Biochemist: The target is a stress-response A/B barrel domain-containing protein from an unclassified Polynucleobacter.

Target sequence: MKSTVANVAGYHHVSIYQLLPTALGASRTENTVKLRNWLNQIVANSPEIIGFELIQGNDSSDSANNILMRVVYRNTDGLAKTRSNPEHQKMMAWFSQVSDSKRMNVDYWVSA

Starting antibody Fv, numbered sequentially along each chain: VH: QVQLLESGAELARPGASVKLSCKASGYTFAAYFMQWVRQRPGQGLEWIGAILPNFGITRYSQKFKGKATLTADTSSSTASMQLSSLASEDSAVYYCARLLYSLDYWGQGTSVTVSS VL: DIQMTQSPSSLSASLGGKVTITCKANQDISSYLAWYQHKPGKGPRLLIYYADKLASGISSRFSGSGSGRDYSFSISNLEPEDAATYYCLQDYSYPFTFGGGTKLEIK

Predicted structure:
């Protein structure tokens, strides 16, 4: 593993979820590519996001098909700014149609 | 301690390309956006672009699209900027800087001089 | 693009005195405003971020304030080493944009 975002100082939003095996006429693999591309676009346009990682669970474990997503914001105002972004809102509407409802989230601060 | 060490001064002819480097130490290089900024002689500071090394996510100022190319090598903790099709207006001091709170740590600057 | 108007472009002040520099954005930047000190031959140094937060290791003689579009930066009890050029930066949205700079001379 090259490096971890977990130690970046800031406000961490961590999610664990799965994409559905098929949704909106696409496979899990196809929707995972779309998710990654959309997230990359959001991050590239959002200077309030100071850290980002997306980790796939191992294929041969109980965590297969689980995705860990970490987004680090400068602060909670940064989180609110991202959530008000129309492109992010569009992505979230799409995400609700391609993911299962068992998403888990935790938010917390990491200090320098 | 966080340090950003930039490559040495460049002297180039118009139309050439140069590649500037910024070696990071004292923090997890791949996890933080690296920003690039320049200052032309007698001018203020001007933002060029940003890269997140872990994923190669880049963002460029419109003025520098096609001029600057940002890359990162996580194995050597080095961010690089290639400047292509150099012209006299590209003569400047170029800085790398890490984004956290704002641009909290900066390199010492690399001077690029383009002359015929 | 967000334009930053910084004033004055230069000023001269006495040791022990106080100076104030302003930056105005052409749109609301929600306190995503930083202040930098820049001396020849060195990289800029972060002094203030998020409009009023003092950067680590920076003297409390430096301060920032403001919100919305209007921001101010002050140096109190001026010392000889405060002679430099000062810049504001908005980091609200890409592209990041700097103010034009203020050259401070200590007389």
């Amino acid at each position: 593993m090259k490096s971890t975002v977990a130690n970046v100082a800031g406000y961490h939003h961590v999610s664990i979820y799965q994409l559905l095996p098929t949704a909106l006429g696409a496979s899990r693999t196809e929707n995972t590519v779309k998710l990654r591309n959309w997230l990359n676009q959001i991050v590239a346009n959002s200077p309030e996001i100071i850290g980002f990682e997306l980790i796939q669970g191992n294929d041969s474990s109980d965590s297969a098909n689980n995705i860990l997503m970490r987004v680090v914001y400068r602060n909670t105002d940064g989180l609110a700014k991202t959530r008000s972004n129309p492109e992010h809102q569009k992505m979230m509407a799409w995400f609700s149609q391609v993911s299962d409802s068992k998403r888990m989230n935790v938010d917390y601060w990491v200090s320098a | 301690q966080v340090q950003l060490l930039e490559s040495g001064a460049e002297l180039a002819r118009p139309g050439a390309s140069v590649k500037l480097s910024c070696k990071a130490s004292g923090y997890t290089f791949a996890a933080y956006f690296m920003q690039w900024v320049r200052q032309r002689p007698g001018q203020g500071l001007e933002w060029i672009g940003a890269i997140l090394p872990n994923f190669g996510i880049t963002r460029y100022s419109q003025k520098f699209k096609g001029k600057a190319t940002l890359t990162a090598d996580t194995s050597s903790s080095t961010a690089s900027m290639q400047l292509s099709s150099l012209a006299s207006e590209d003569s400047a001091v170029y800085y790398c800087a890490r984004l956290l709170y704002s641009l909290d740590y900066w390199g010492q600057g690399t001077s690029v001089t383009v002359s015929s | 693009d967000i334009q930053m108007t910084q004033s004055p472009s230069s000023l001269s002040a006495s040791l022990g005195g106080k100076v104030t520099i302003t930056c105005k954005a052409n749109q609301d930047i929600s306190s995503y405003l930083a202040w930098y000190q820049h001396k020849p031959g060195k990289g800029p140094r972060l002094l203030i971020y998020y409009a009023d937060k003092l950067a680590s290791g920076i003297s409390s003689r430096f301060s920032g304030s403001g919100s919305g579009r209007d921001y101010s930066f002050s140096i109190s009890n001026l010392e000889p080493e405060d002679a430099a050029t000062y810049y504001c930066l908005q980091d609200y949205s890409y592209p990041f944009t700097f103010g034009g700079g203020t050259k401070l001379e200590i007389k």

Structural biologist: Every structure and outcome here is a computed prediction, not a laboratory measurement.

Biochemist: What's the verdict on VH L99F with VL S93D?

Structural biologist: Favourable: predicted binding improves, and this becomes the template. In CDR-H3, Phe99 keeps leucine's packing on target Ile50 and also reaches target Arg74. In CDR-L3, Ser93 only brushes the target, whereas Asp93 forms a salt bridge with its Lys81. Either substitution could be responsible.

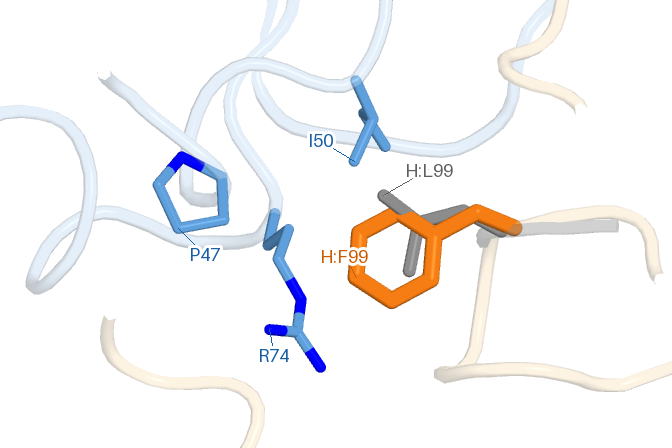
VH L99F beside target Pro47, Ile50 and Arg74, with the old side chain gray, the new one orange and target residues blue. The close-ups each come from a single predicted structure, whose polar contacts are dashed; a bond that most other predictions lack is treated as absent in the text.

Biochemist: Does VH A31G/F99L weaken binding?

Structural biologist: Yes, greatly, in the prediction. Glycine removes the CDR-H1 methyl group resting on target Val5, and Leu99 gives up the contact with target Arg74. Both losses may matter. The template stays.

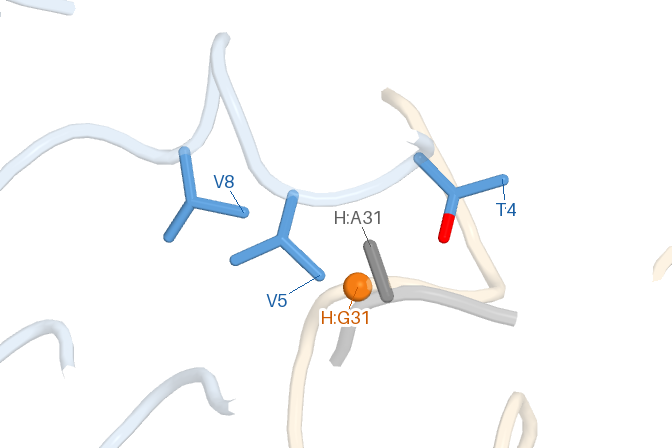
VH A31G near target Thr4, Val5 and Val8.

Biochemist: True or false: VH T28A/F33I/F55E strengthens binding.

Structural biologist: True, modelled binding improves, so all three enter the template. In CDR-H2, Glu55 retains phenylalanine's packing on target Phe52 and Glu53, adding a salt bridge to Arg36 and a hydrogen bond to the Leu54 backbone. Ile33 packs on target Ile50, where Phe33 meets Val43. VH 28 hardly engages either way. Glu55 is a plausible contributor, but isn't isolated.

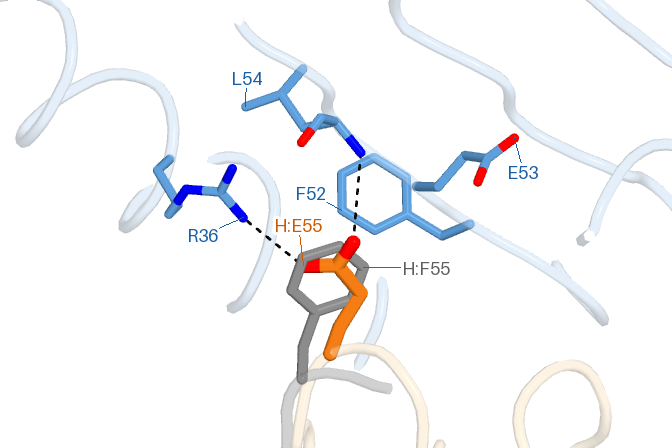
VH F55E with target Arg36, Phe52, Glu53 and Leu54.

Biochemist: Might VH I33L/I57W be expected to bind more poorly?

Structural biologist: Yes, far poorer binding is expected, and the template stands. Its Ile33 sits on target Ile50, and its Ile57, in CDR-H2, against target Asn40, Val43, Ala44 and Phe52. Tryptophan may be too bulky there, but the variant has no reliable pose, so that is conjecture.

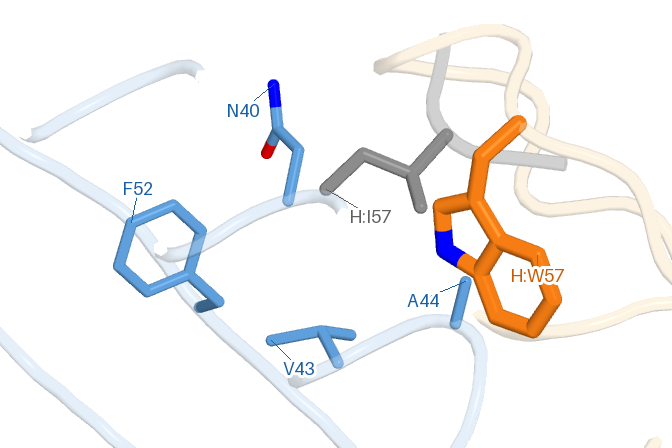
VH I57W with target Asn40, Val43, Ala44 and Phe52.

Biochemist: Should VH F99D/L100R be considered a gain-of-binding variant?

Structural biologist: No, it is predicted to lose binding, and isn't kept. Asp99 makes a salt bridge with target Arg74 but abandons the packing on Ile50, while Arg100, like leucine, only grazes the surface. A charge pair may be poor compensation for uncovering a hydrophobic side chain.

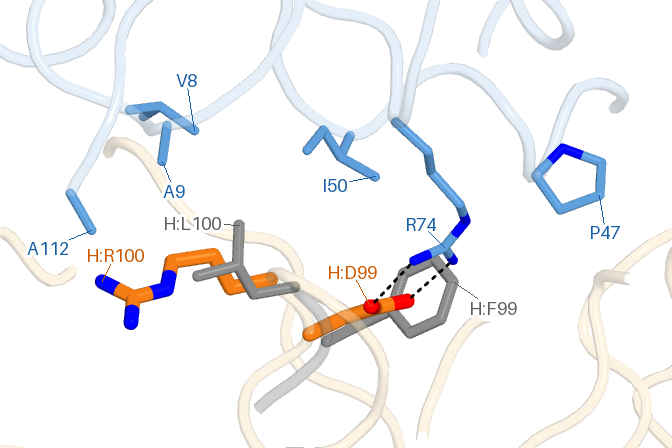
VH F99D/L100R near target Val8, Ala9, Pro47, Ile50, Arg74 and Ala112.

Biochemist: What's the verdict on VH I57A/L100V?

Structural biologist: Unfavourable, with much weaker predicted binding, so we keep the template. Ala57 still touches target Asn40 but no longer Val43, Ala44 or Phe52, and VH Glu55 loses its backbone hydrogen bond. Position 100 remains peripheral, making the shrunken side chain at 57 the likelier cause.

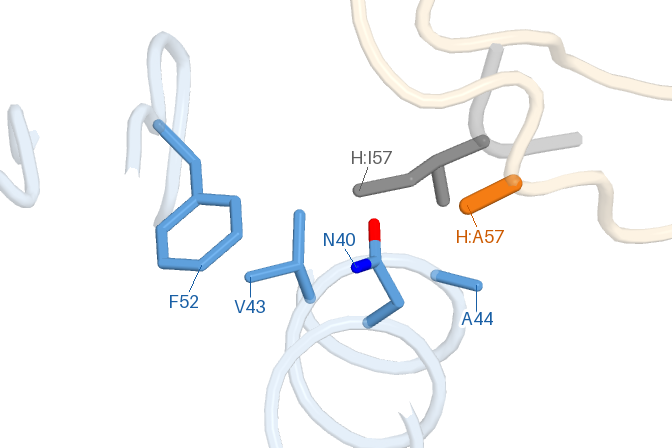
VH I57A with target Asn40, Val43, Ala44 and Phe52.

Biochemist: Does VH Y32F/F99D weaken binding?

Structural biologist: Yes, computed binding drops sharply, and neither is retained. Asp99 again trades packing for a salt bridge to target Arg74. In CDR-H1, Phe32 keeps tyrosine's contact with target Val8 and adds Val5, Gly51 and Val72. The contacts don't explain why this fares worse than the earlier Asp99 variant.

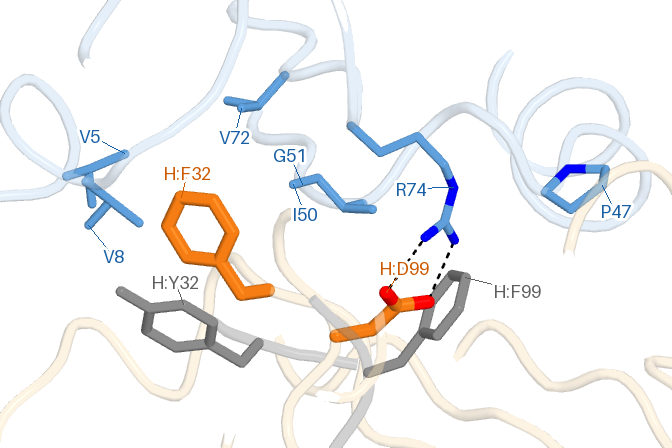
VH Y32F/F99D near target Val5, Val8, Pro47, Ile50, Gly51, Val72 and Arg74.

Biochemist: True or false: VL Y32W/D93I strengthens binding.

Structural biologist: False; predicted binding is essentially unchanged, as is the template. In CDR-L1, Tyr32 packs on target Arg74 and hydrogen-bonds to Asn75; tryptophan loses that bond but spreads across Arg74, Asn75, Asp77 and Gly78. Ile93 forfeits the salt bridge to target Lys81. The effects may cancel, or both be small.

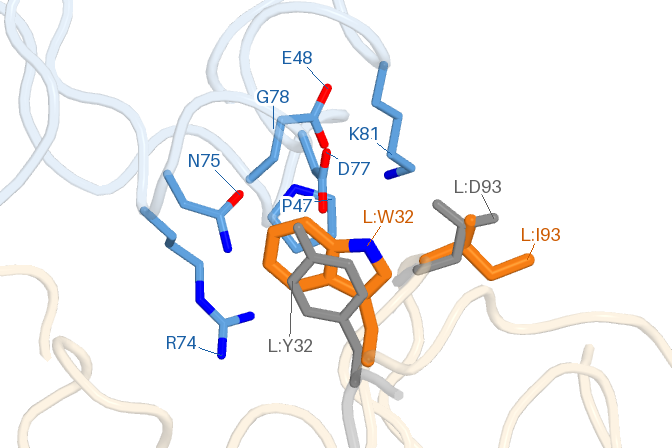
VL Y32W/D93I near target Pro47, Arg74, Asn75, Asp77, Gly78 and Lys81.

Biochemist: Might VH A31G/Y32F with VL D91H bind more poorly?

Structural biologist: Yes, much poorer binding is expected, so the template holds. Gly31 loses alanine's packing on target Thr4 and Val5, while Phe32 stays on Val8. In CDR-L3, His91 hydrogen-bonds to target Arg74 but lacks aspartate's salt bridge, and VH Phe99 slips off that arginine. The blame can't be apportioned.

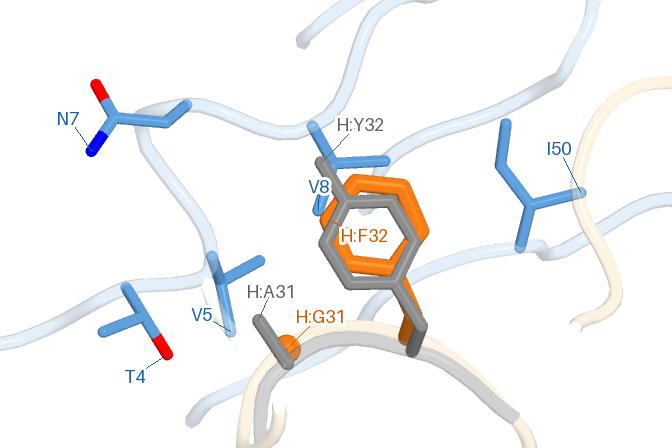
VH A31G/Y32F near target Thr4, Val5, Asn7, Val8 and Ile50.

Biochemist: Is VH E55D/Y101F with VL Y94T a gain-of-binding variant?

Structural biologist: No, the predicted loss is large, and it is set aside. Asp55 keeps the charge but seems too short, losing the links to target Arg36 and Leu54. In CDR-L3, Thr94 retains target Pro47 but not tyrosine's contacts with Ala44 and Asn45. VH 101, previously marginal, gains a hydrogen bond from its backbone to target Arg74, apparently too little to compensate.

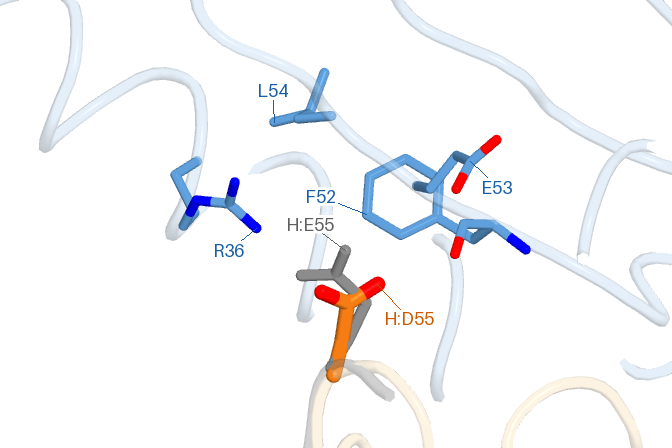
VH E55D with target Arg36, Phe52, Glu53 and Leu54.

Biochemist: What's the verdict on VH F99Y/L100H?

Structural biologist: Favourable: modelled binding improves, giving a new template. Tyr99 keeps a ring on target Ile50, packs on Pro47, and hydrogen-bonds to Arg74 and the Pro47 backbone. Where Leu100 merely skims, His100 packs on target Ala9 and Ile50 and bonds to the Ala9 backbone. Polar rings probably suit this mixed surface, though their contributions aren't separated.

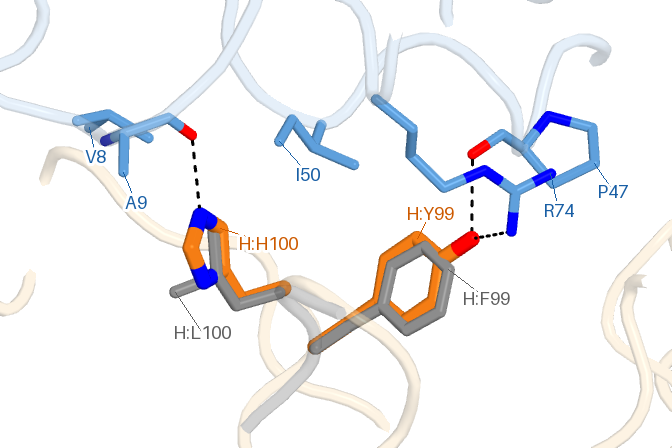
VH F99Y/L100H with target Val8, Ala9, Pro47, Ile50 and Arg74.

Biochemist: Does VH I57L with VL Y50F/Y92L weaken binding?

Structural biologist: Yes, it is predicted to, so the template remains. Leu57 keeps target Asn40 and Val43 but loses Ala44 and Phe52, suggesting that shape matters beyond hydrophobicity. In CDR-L3, Leu92 keeps its backbone bond to target Lys81 without tyrosine's packing. VL 50 makes little contact before or after.

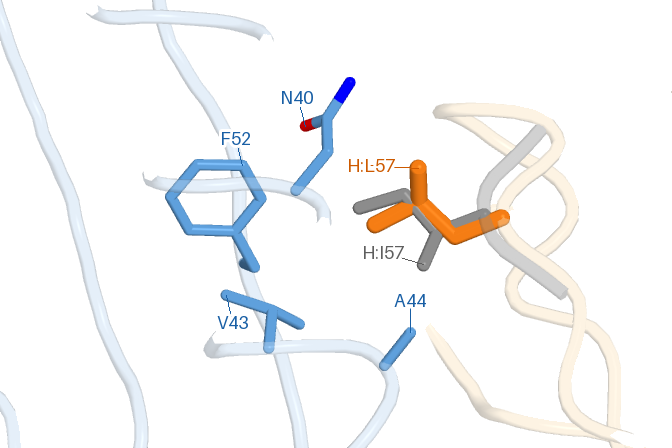
VH I57L with target Asn40, Val43, Ala44 and Phe52.

Biochemist: True or false: VH L52Y/R59N strengthens binding.

Structural biologist: False; computed binding gets weaker, and neither CDR-H2 substitution is adopted. Tyr52 leaves leucine's partner, target Phe52, to pack on Val43 and bond to the Val43 and Ile49 backbones. Asn59 keeps arginine's bond to target Asn45 and swaps packing on Ala44 for a bond to its backbone. However, VH Asn54 and Glu55 lose their hydrogen bonds to the target strand, which may outweigh those gains.

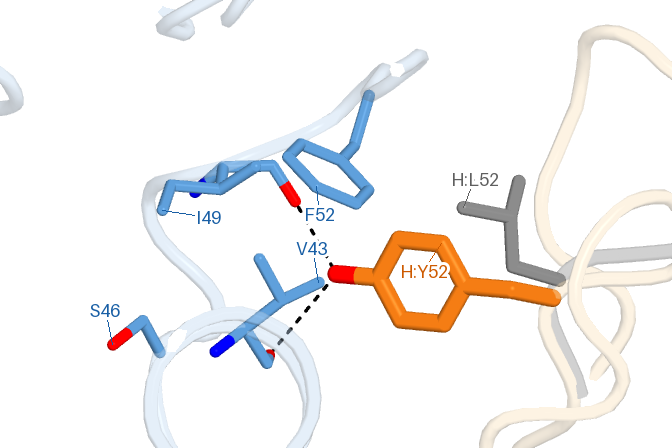
VH L52Y near target Val43, Ser46, Ile49 and Phe52.

Biochemist: Might VH I33F/E55N bind more poorly?

Structural biologist: Yes, poorer binding is expected, leaving the template in place. Phe33 keeps target Ile50 and adds Val43, but VH Leu52 loses target Phe52. Shorter, neutral Asn55 gives up glutamate's packing and its links to target Arg36 and Leu54. Together with the aspartate variant, this suggests position 55 needs reach.

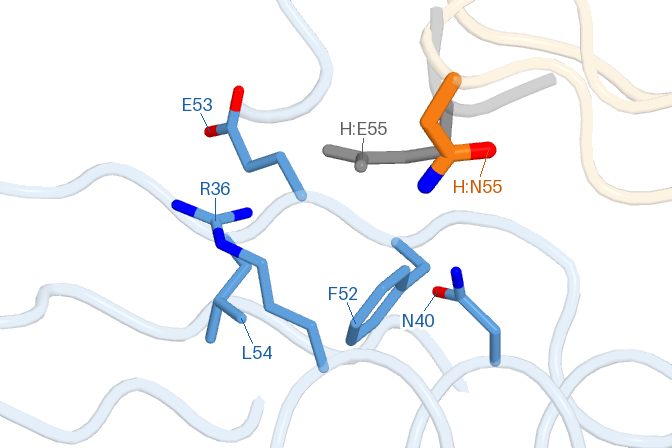
VH E55N with target Arg36, Asn40, Phe52, Glu53 and Leu54.

Biochemist: Should VH L52F/R59P be considered a gain-of-binding variant?

Structural biologist: No, predicted binding falls steeply, and it isn't kept. The antibody docks differently: VH Phe52 lies on target Gln89 and Lys90 instead of target Phe52, and Pro59 loses arginine's contacts with target Ala44 and Asn45. Proline may distort CDR-H2, but the shifted pose obscures the cause.

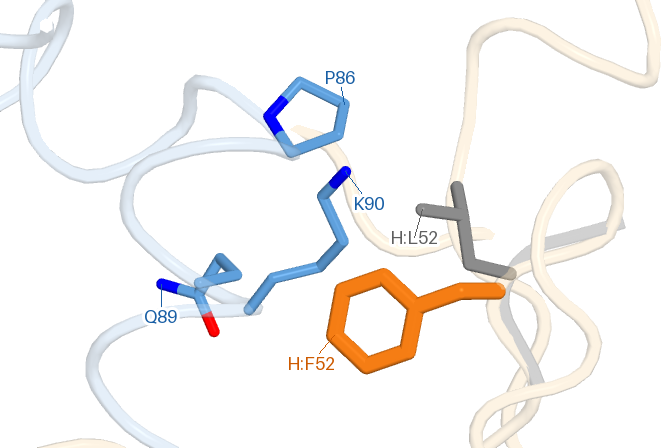
VH L52F near target Pro86, Gln89 and Lys90, with the template superimposed on the variant's pose.

Biochemist: Which design comes out best?

Structural biologist: The template carrying VH T28A/F33I/F55E/F99Y/L100H and VL S93D. It has a confident modelled interface and is predicted to bind far better than the start.

Final sequence: VH: QVQLLESGAELARPGASVKLSCKASGYAFAAYIMQWVRQRPGQGLEWIGAILPNEGITRYSQKFKGKATLTADTSSSTASMQLSSLASEDSAVYYCARYHYSLDYWGQGTSVTVSS VL: DIQMTQSPSSLSASLGGKVTITCKANQDISSYLAWYQHKPGKGPRLLIYYADKLASGISSRFSGSGSGRDYSFSISNLEPEDAATYYCLQDYDYPFTFGGGTKLEIK

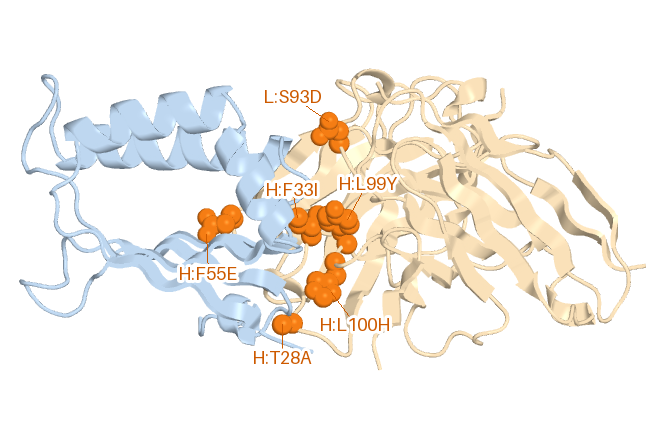
The final complex, with the target pale blue, the binder pale orange and side chains that differ from the start as orange spheres.

Biochemist: So what does this target want from a binder?

Structural biologist: Bearing in mind that the substitutions come in groups, the predictions favour covering target Ile50 with VH Ile33 and polar rings at VH 99 and 100 that also bond to nearby backbone. In CDR-H2, they favour leucine at 52 against target Phe52, a long acid at 55 reaching Arg36, isoleucine at 57 between helix and strand, and arginine at 59 beside Asn45. VH Ala31 and Tyr32 cover target Val5 and Val8.

In VL, they favour aspartate at 91 for target Arg74, and aromatics at 32, 92 and 94 against Arg74, Lys81 and the Ala44 to Pro47 stretch, respectively. VL Asp93 pairs with Lys81 but appears replaceable, at least alongside Trp32.

The predictions argue against glycine at VH 31, phenylalanine at VH 32, larger rings at VH 52, short side chains at VH 55, reshaping VH 57, proline at VH 59, and trading the ring at VH 99 for a charge.